Client: How does an antibody grip a site where greasy helical side chains sit among arginines and lysines, beside a loop crowded with both charges? The target is holo-[acyl-carrier-protein] synthase from the Parcubacteria group.

Target sequence: MKNARGFGVGVDIEDIGRFAELRRVKDKLFLQKIFTSRELDYCFSKNDPAPHLAARFCAKEAIVKALHSLGESDMSYADIEIIKLSRGAPYVRFVREQNDLHVSISLSHTKDIALASALAIRI

Starting Fv: VH: EVQLVESGGGLVQPGGSLRLSCAASGFTYRTNKNHWVRQAPGKGLEWIGEIWILFGIANVHEKFKDRFTISVDKAKNSAYLQMNSLRAEDTAVYYCTRRVRLKGKGLLMQVWGQGTLVTVSS VL: DIQLTQSPSSLSASVGDRVTITCRASESVDVEDEKDLQWYQQKPGKAPKLLIYAASKLVSGVPSRFSGSGSGTDFTLTISSLQPEDFATYYCQQPVVQPTFGQGTKLEIK

This is the structural model for those sequences.
């Protein structure tokens, strides 16, 4: 089956400054469409949430693009959770389990810009 | 400089539809939200909704959700207000507005367009 | 929705007067240690102009005779010495979740 060996690649770049004025309560309706509650807890625990929000959105956008290449067009941003490990690469959890998909991401940033790449593999 | 221009207003019969446009120029990607605000003749300001331009995600006030939608053309940096099932009480001047924070200066600006008049009348 | 009620709805005053306009919110507009109340000035036929943000912070270029104060549910706009160009309608606004405006206060020349 072709989809057992399919893969998709996605990349995204974001201006961190676009996230600088987001406020957890003030912008709740917008934030809930993009981020899980655990992601919001983490990001807003930081003195400056903007880089952390931007990185996670960047990763989710890269993932959505990678999944679209595999024919997966219904994944919302809030269905994807980016989990930061203390000693490892960030990893991806789907809120609704996706046993046939493996996704790897890589993140990078400057002071002003976040970048993410994603590789999605269907098994 | 930084400028917003509304267009698409006019006379429409009750039950009709209009699509308003908000064209932006002089903006950097530092501005994230476009708001729509209206003002009926002789009345106060009323917030309609907002859209986060980069992501195309809108938040429309519950009063308008069933008749109004907000969208964006990211390539043109333009926002739109689609108004359906128009009623006489929708007669107003419609404004778009964005907040701008000038990088490195600490200055804050709230930019408004000139407004476009929508008249709903038989 | 947070309802904003301004007092008075209209006001007559003379040049040189000190003017105070109040805005009361139906619930606190203090969010994440910030007071998110804004004040706008609007002249007939013109778009609104932002005067004050974060309850008390003056927008660059706005005359220093304008000041704002308050927190939680009670806010004020003060004009310390009224000038001819200050005759306008004033609106408070809160931008929390679904933004709302006060009903406005019309400031007229006596």

Consultant: It has to cover the nonpolar surface without stranding charged groups away from water or a partner. All structures and binding effects here are computed, not measured. Numbering runs sequentially along each chain, not by an antibody scheme.

Client: VH Thr28, in CDR-H1, only grazes target Arg18. VH p.Thr28Leu: keep or toss, binding-wise?

Consultant: Either, as predicted binding is about the same. Leucine finds no lasting contact, so its extra hydrocarbon probably goes unused. The starting sequence remains the working design.

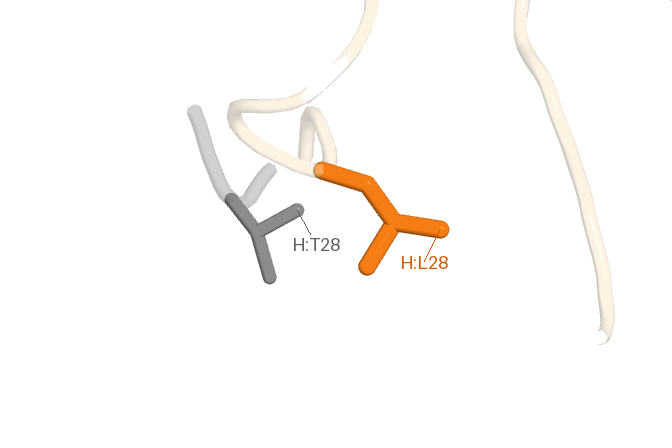
VH p.Thr28Leu, with no target residue near enough to draw; close-ups show the old side chain gray, the new one orange and any target residues blue. Dashes in these pictures mark polar contacts in a single prediction; the text goes by what most predictions agree on, which may be fewer bonds.

Client: VH Thr31 brushes target Arg18, while VH Trp52, in CDR-H2, rests against target Leu22 and Phe30. Quick sanity check on VH p.Thr31Ser/p.Trp52Tyr: gain, loss, or wash?

Consultant: A large predicted gain, and both replacements enter the working design. Ser31 has no steady contact, while Tyr52 lies against target Asp27 and Phe30 and hydrogen-bonds to Asp27. Elsewhere, VH Asn59 gains a hydrogen bond to target Lys33, and VL Gln98 meets target Leu29. A ring with a hydroxyl plausibly suits this boundary between nonpolar and acidic surface, though neither replacement can be credited alone.

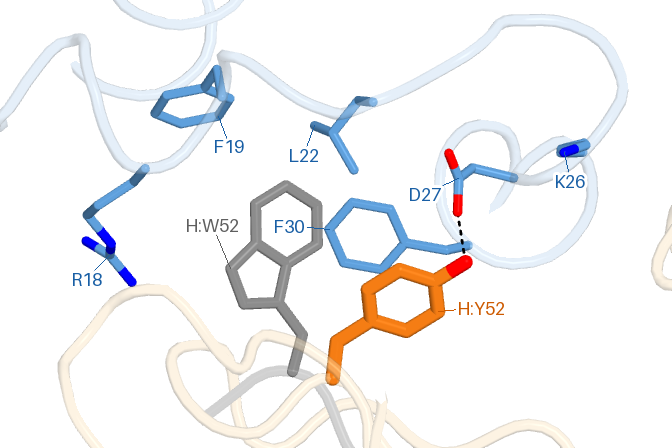
VH p.Trp52Tyr with target Arg18, Phe19, Leu22, Lys26, Asp27 and Phe30.

Client: VH Lys105, in CDR-H3, has no stable contact with the target. Would you classify binding after VH p.Lys105Gly as increased, decreased, or unchanged?

Consultant: Essentially unchanged, by prediction. Glycine makes no steady contact either, which suggests that this side chain contributes little. The working design keeps lysine.

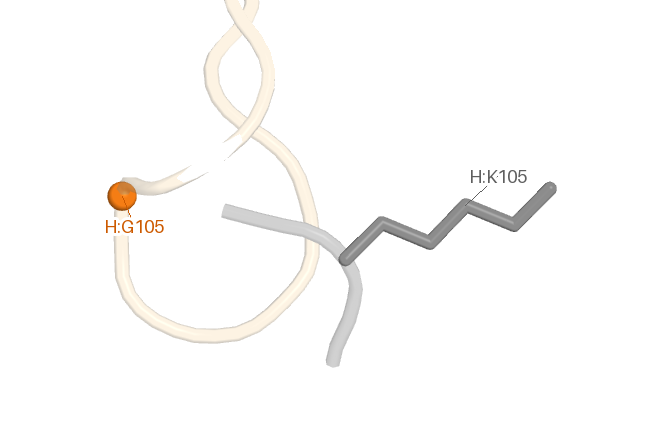
VH p.Lys105Gly, with the old binder laid onto the new pose and no target residue close enough to draw.

Client: VL Asp36, in CDR-L1, forms salt bridges with target Arg23 and Lys26 and leans on that lysine. Does VL p.Asp36Gly leave binding unchanged?

Consultant: Yes, predicted binding hardly moves, although glycine gives up those contacts. Perhaps the salt bridges only just repay the cost of taking their charges out of water. Asp36 stays.

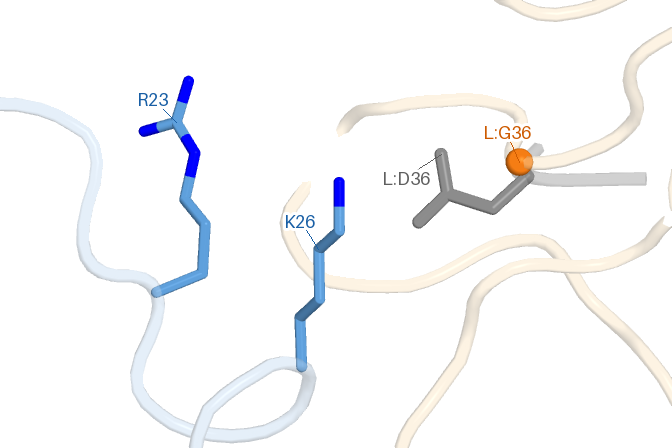
VL p.Asp36Gly with target Arg23 and Lys26.

Client: VH Leu54, in CDR-H2, makes a backbone hydrogen bond to target Arg18. Is VH p.Leu54Glu an upgrade?

Consultant: Yes, a predicted upgrade, and it joins the working design. Glu54 makes the same backbone bond, so the contacts don't explain the gain. A negative charge near the arginine may help, but no salt bridge appears for it in this variant.

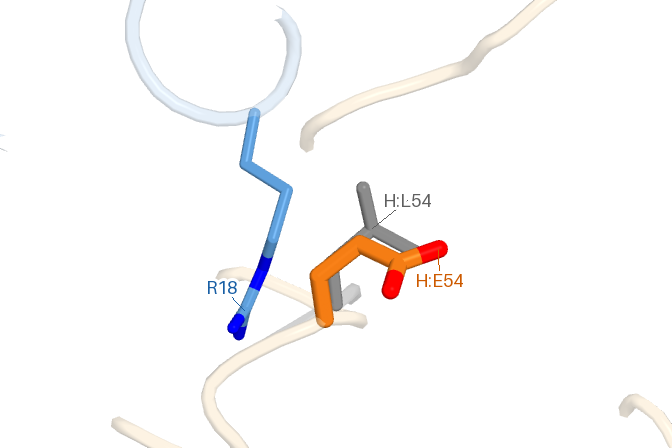
VH p.Leu54Glu with target Arg18.

Client: VH Tyr52 now nestles against target Leu22, Asp27 and Phe30, hydrogen-bonding to Asp27. Is VH p.Tyr52Asp a neutral change as far as binding goes?

Consultant: No, it's predicted to be severely detrimental, so tyrosine stays. The variant has no reliable bound arrangement from which to read contacts. Losing the ring and placing an acid near target Asp27 could both be costly.

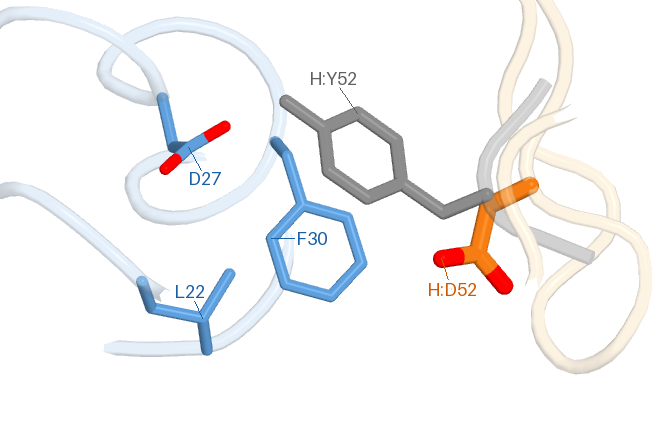
VH p.Tyr52Asp with target Leu22, Asp27 and Phe30.

Client: Take that same tyrosine together with VL Pro95, in CDR-L3, which sits against target Lys26. VH p.Tyr52Ile/VL p.Pro95Trp: keep or toss?

Consultant: Toss; predicted binding worsens sharply. The antibody's placement is again too uncertain to describe. Isoleucine lacks both ring and hydroxyl, and tryptophan might crowd or reshape CDR-L3, but their shares of the damage can't be separated.

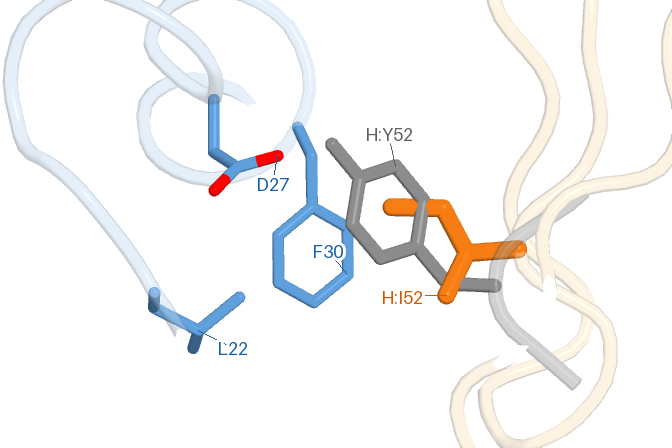
VH p.Tyr52Ile with target Leu22, Asp27 and Phe30.

Client: VH p.Tyr52Asn puts a neutral amide where the ring meets target Leu22, Asp27 and Phe30. Gain, loss, or wash?

Consultant: A large predicted loss, and it isn't carried forward. Asn52 touches only target Phe30. VH Glu54 gains a salt bridge to target Arg18 and VH Asn59 reaches target Leu29, while VL Val31 loses a backbone hydrogen bond to target Arg23. Since asparagine is uncharged, repulsion can't be the whole story at this position. Reach and ring surface probably matter too.

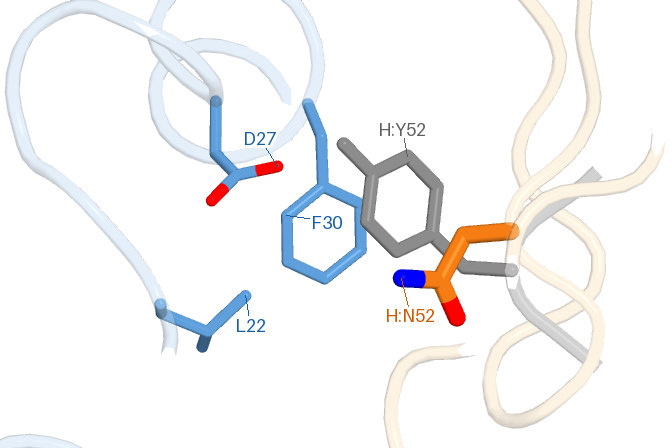
VH p.Tyr52Asn with target Leu22, Asp27 and Phe30.

Client: VH Phe55, in CDR-H2, lies among the target's helical residues Arg18, Phe19, Phe30, Ile34 and Phe57. With VH p.Phe55Ile, is binding increased, decreased, or unchanged?

Consultant: Greatly decreased in the prediction, so phenylalanine stays. Ile55 still touches the target phenylalanines but misses Arg18 and Ile34. VH Glu54 trades its backbone bond to target Arg18 for a salt bridge, VH Lys74 brings a like charge near that arginine, and VL Val97 gains a backbone hydrogen bond with target Lys26. Being hydrophobic seems insufficient here: a broad, flat ring apparently spans the site as a shorter, branched chain cannot.

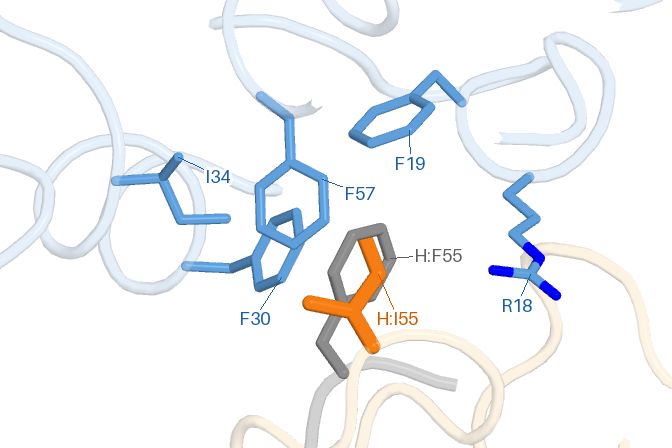
VH p.Phe55Ile with target Arg18, Phe19, Phe30, Ile34 and Phe57.

Client: VH Val100, in CDR-H3, has no steady target contact, and in the current working design VL Asp36 only skims target Arg23 and Lys26. Does VH p.Val100Arg/VL p.Asp36Tyr leave binding unchanged?

Consultant: Yes, computed binding is about level, and neither is adopted. Arg100 finds no lasting partner, while Tyr36 rests on target Lys26. That lysine gains a backbone bond with VL Val97 but also has the like charge of VH Lys33 nearby. VH Asn59 meets target Leu29, and VL Val31 loses its backbone bond to target Arg23. These shifts may cancel, or each may matter little.

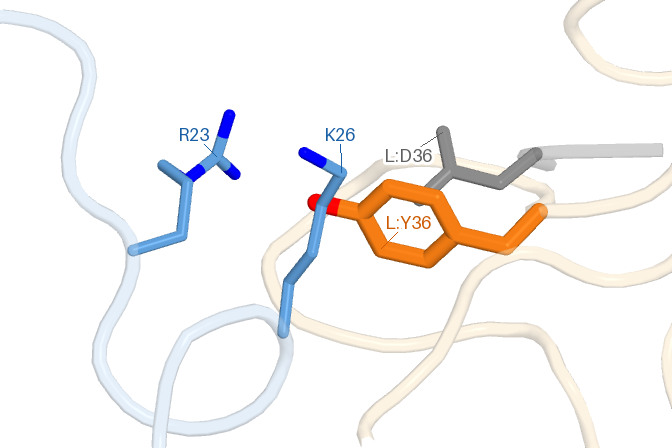
VL p.Asp36Tyr with target Arg23 and Lys26.

Client: VH Tyr52 and Phe55 share target Phe30, with the tyrosine also reaching the loop and the phenylalanine covering the helical patch. Is VH p.Tyr52Asp/p.Phe55Asp an upgrade?

Consultant: No, a steep predicted downgrade, and both rings stay. No dependable pose emerges. Small acids are presumably poor partners for this largely greasy surface, but p.Tyr52Asp is already very damaging alone, so the cost of Asp55 is unknown.

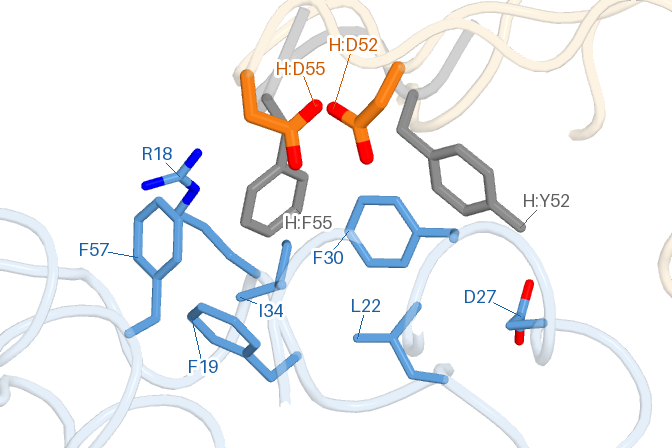
VH p.Tyr52Asp/p.Phe55Asp, laid onto the earlier design's pose, with target Arg18, Phe19, Leu22, Asp27, Phe30, Ile34 and Phe57.

Client: VH Asn59, in CDR-H2, hydrogen-bonds to target Lys33. Is VH p.Asn59Ile a neutral change?

Consultant: No, it's predicted to be beneficial, and it enters the working design. Ile59 settles against target Leu29, Phe30 and Lys33. The asparagine's hydrogen bond goes, as does the backbone bond from VH Ala58 to that lysine. Lysine has a long hydrocarbon stem, and covering it along with its nonpolar neighbours probably outweighs those polar bonds.

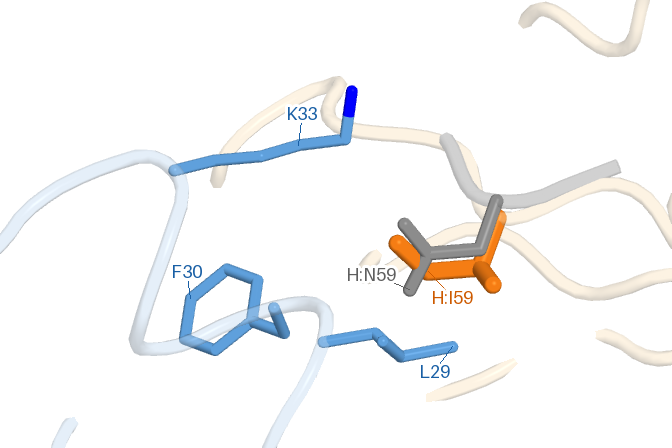
VH p.Asn59Ile with target Leu29, Phe30 and Lys33.

Client: VH p.Tyr52His offers a different polar ring where tyrosine touches target Leu22, Asp27 and Phe30. Keep or toss?

Consultant: Toss; predicted binding worsens. His52 holds on to target Phe30 but loses Leu22 and Asp27, hydrogen bond included, while VL Val97 gains a backbone bond with target Lys26. The drop is milder than with asparagine or aspartate, suggesting that a smaller ring does part of tyrosine's job.

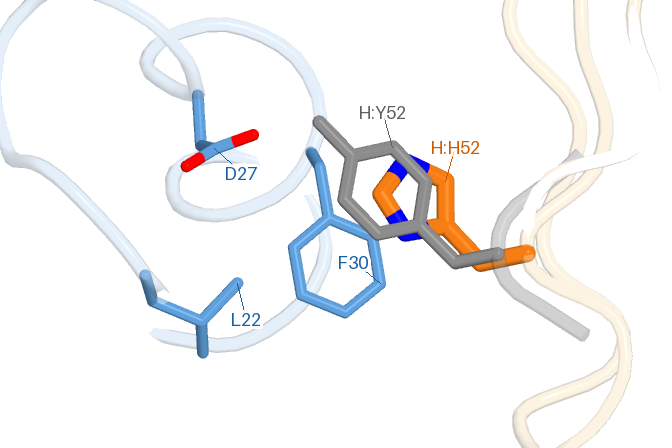
VH p.Tyr52His with target Leu22, Asp27 and Phe30.

Client: VL Glu34, in CDR-L1, now makes only glancing contact with target Arg23. Is VL p.Glu34Thr a gain, a loss, or a wash?

Consultant: A predicted wash, so glutamate stays. Thr34 lies against target Arg23 and hydrogen-bonds to it, and VL Glu32 picks up contact with target Arg24. Added contacts on this charged loop seem to earn little, possibly because water serves it about as well.

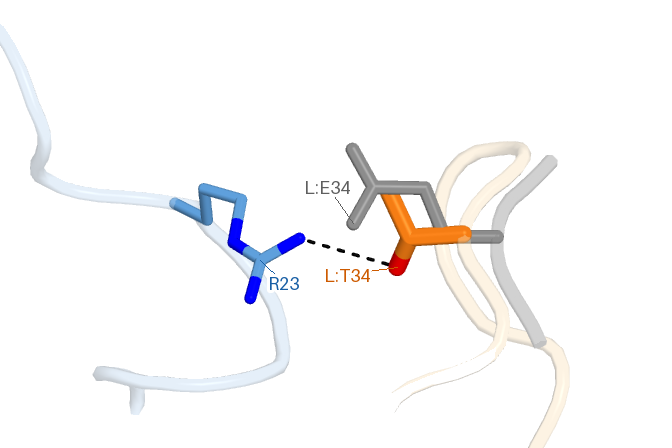
VL p.Glu34Thr with target Arg23.

Client: Which design comes out best overall?

Consultant: The one carrying VH p.Thr31Ser/p.Trp52Tyr/p.Leu54Glu/p.Asn59Ile, with VL unchanged. It is predicted to bind far better than the start, and its interface is modelled with confidence.

Final Fv: VH: EVQLVESGGGLVQPGGSLRLSCAASGFTYRSNKNHWVRQAPGKGLEWIGEIYIEFGIAIVHEKFKDRFTISVDKAKNSAYLQMNSLRAEDTAVYYCTRRVRLKGKGLLMQVWGQGTLVTVSS VL: DIQLTQSPSSLSASVGDRVTITCRASESVDVEDEKDLQWYQQKPGKAPKLLIYAASKLVSGVPSRFSGSGSGTDFTLTISSLQPEDFATYYCQQPVVQPTFGQGTKLEIK

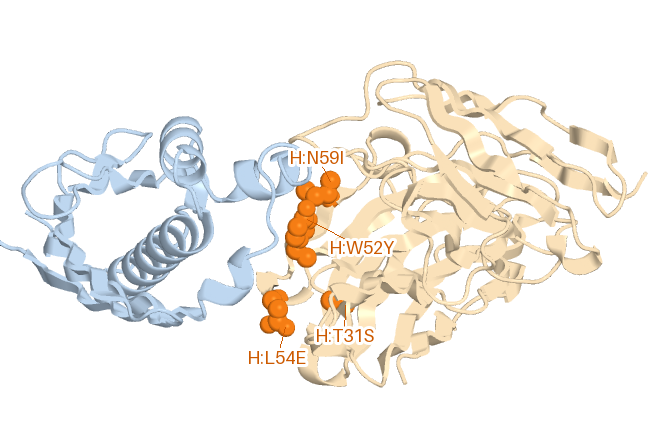
The whole final complex, with the target pale blue, the binder pale orange and side chains that differ from the start as orange spheres.

Client: So what does this target want from a binder?

Consultant: The predictions favor an interface carried by CDR-H2 and centred on target Phe30. At VH 52 they favor tyrosine, which touches that ring while hydrogen-bonding to target Asp27. At VH 55 they favor phenylalanine across the helical patch, at VH 59 isoleucine against target Leu29, Phe30 and Lys33, and at VH 54 glutamate over leucine beside target Arg18.

Other modelled contacts go untested by replacement. VH Ile57 extends the nonpolar cover, VH Lys33 forms a salt bridge with target Asp27, VL Val31 and Glu32 hold the target loop, and VL Val97 and Gln98 meet target Leu29.

The predictions argue against smaller side chains at VH 52 or 55, even a polar ring at the first or a hydrophobic chain at the second. They show little return from the replacements at VH 28, 100 and 105 or at VL 34 and 36, so they favor fitting the nonpolar patch and its acidic edge over adding contacts to the loop's basic residues.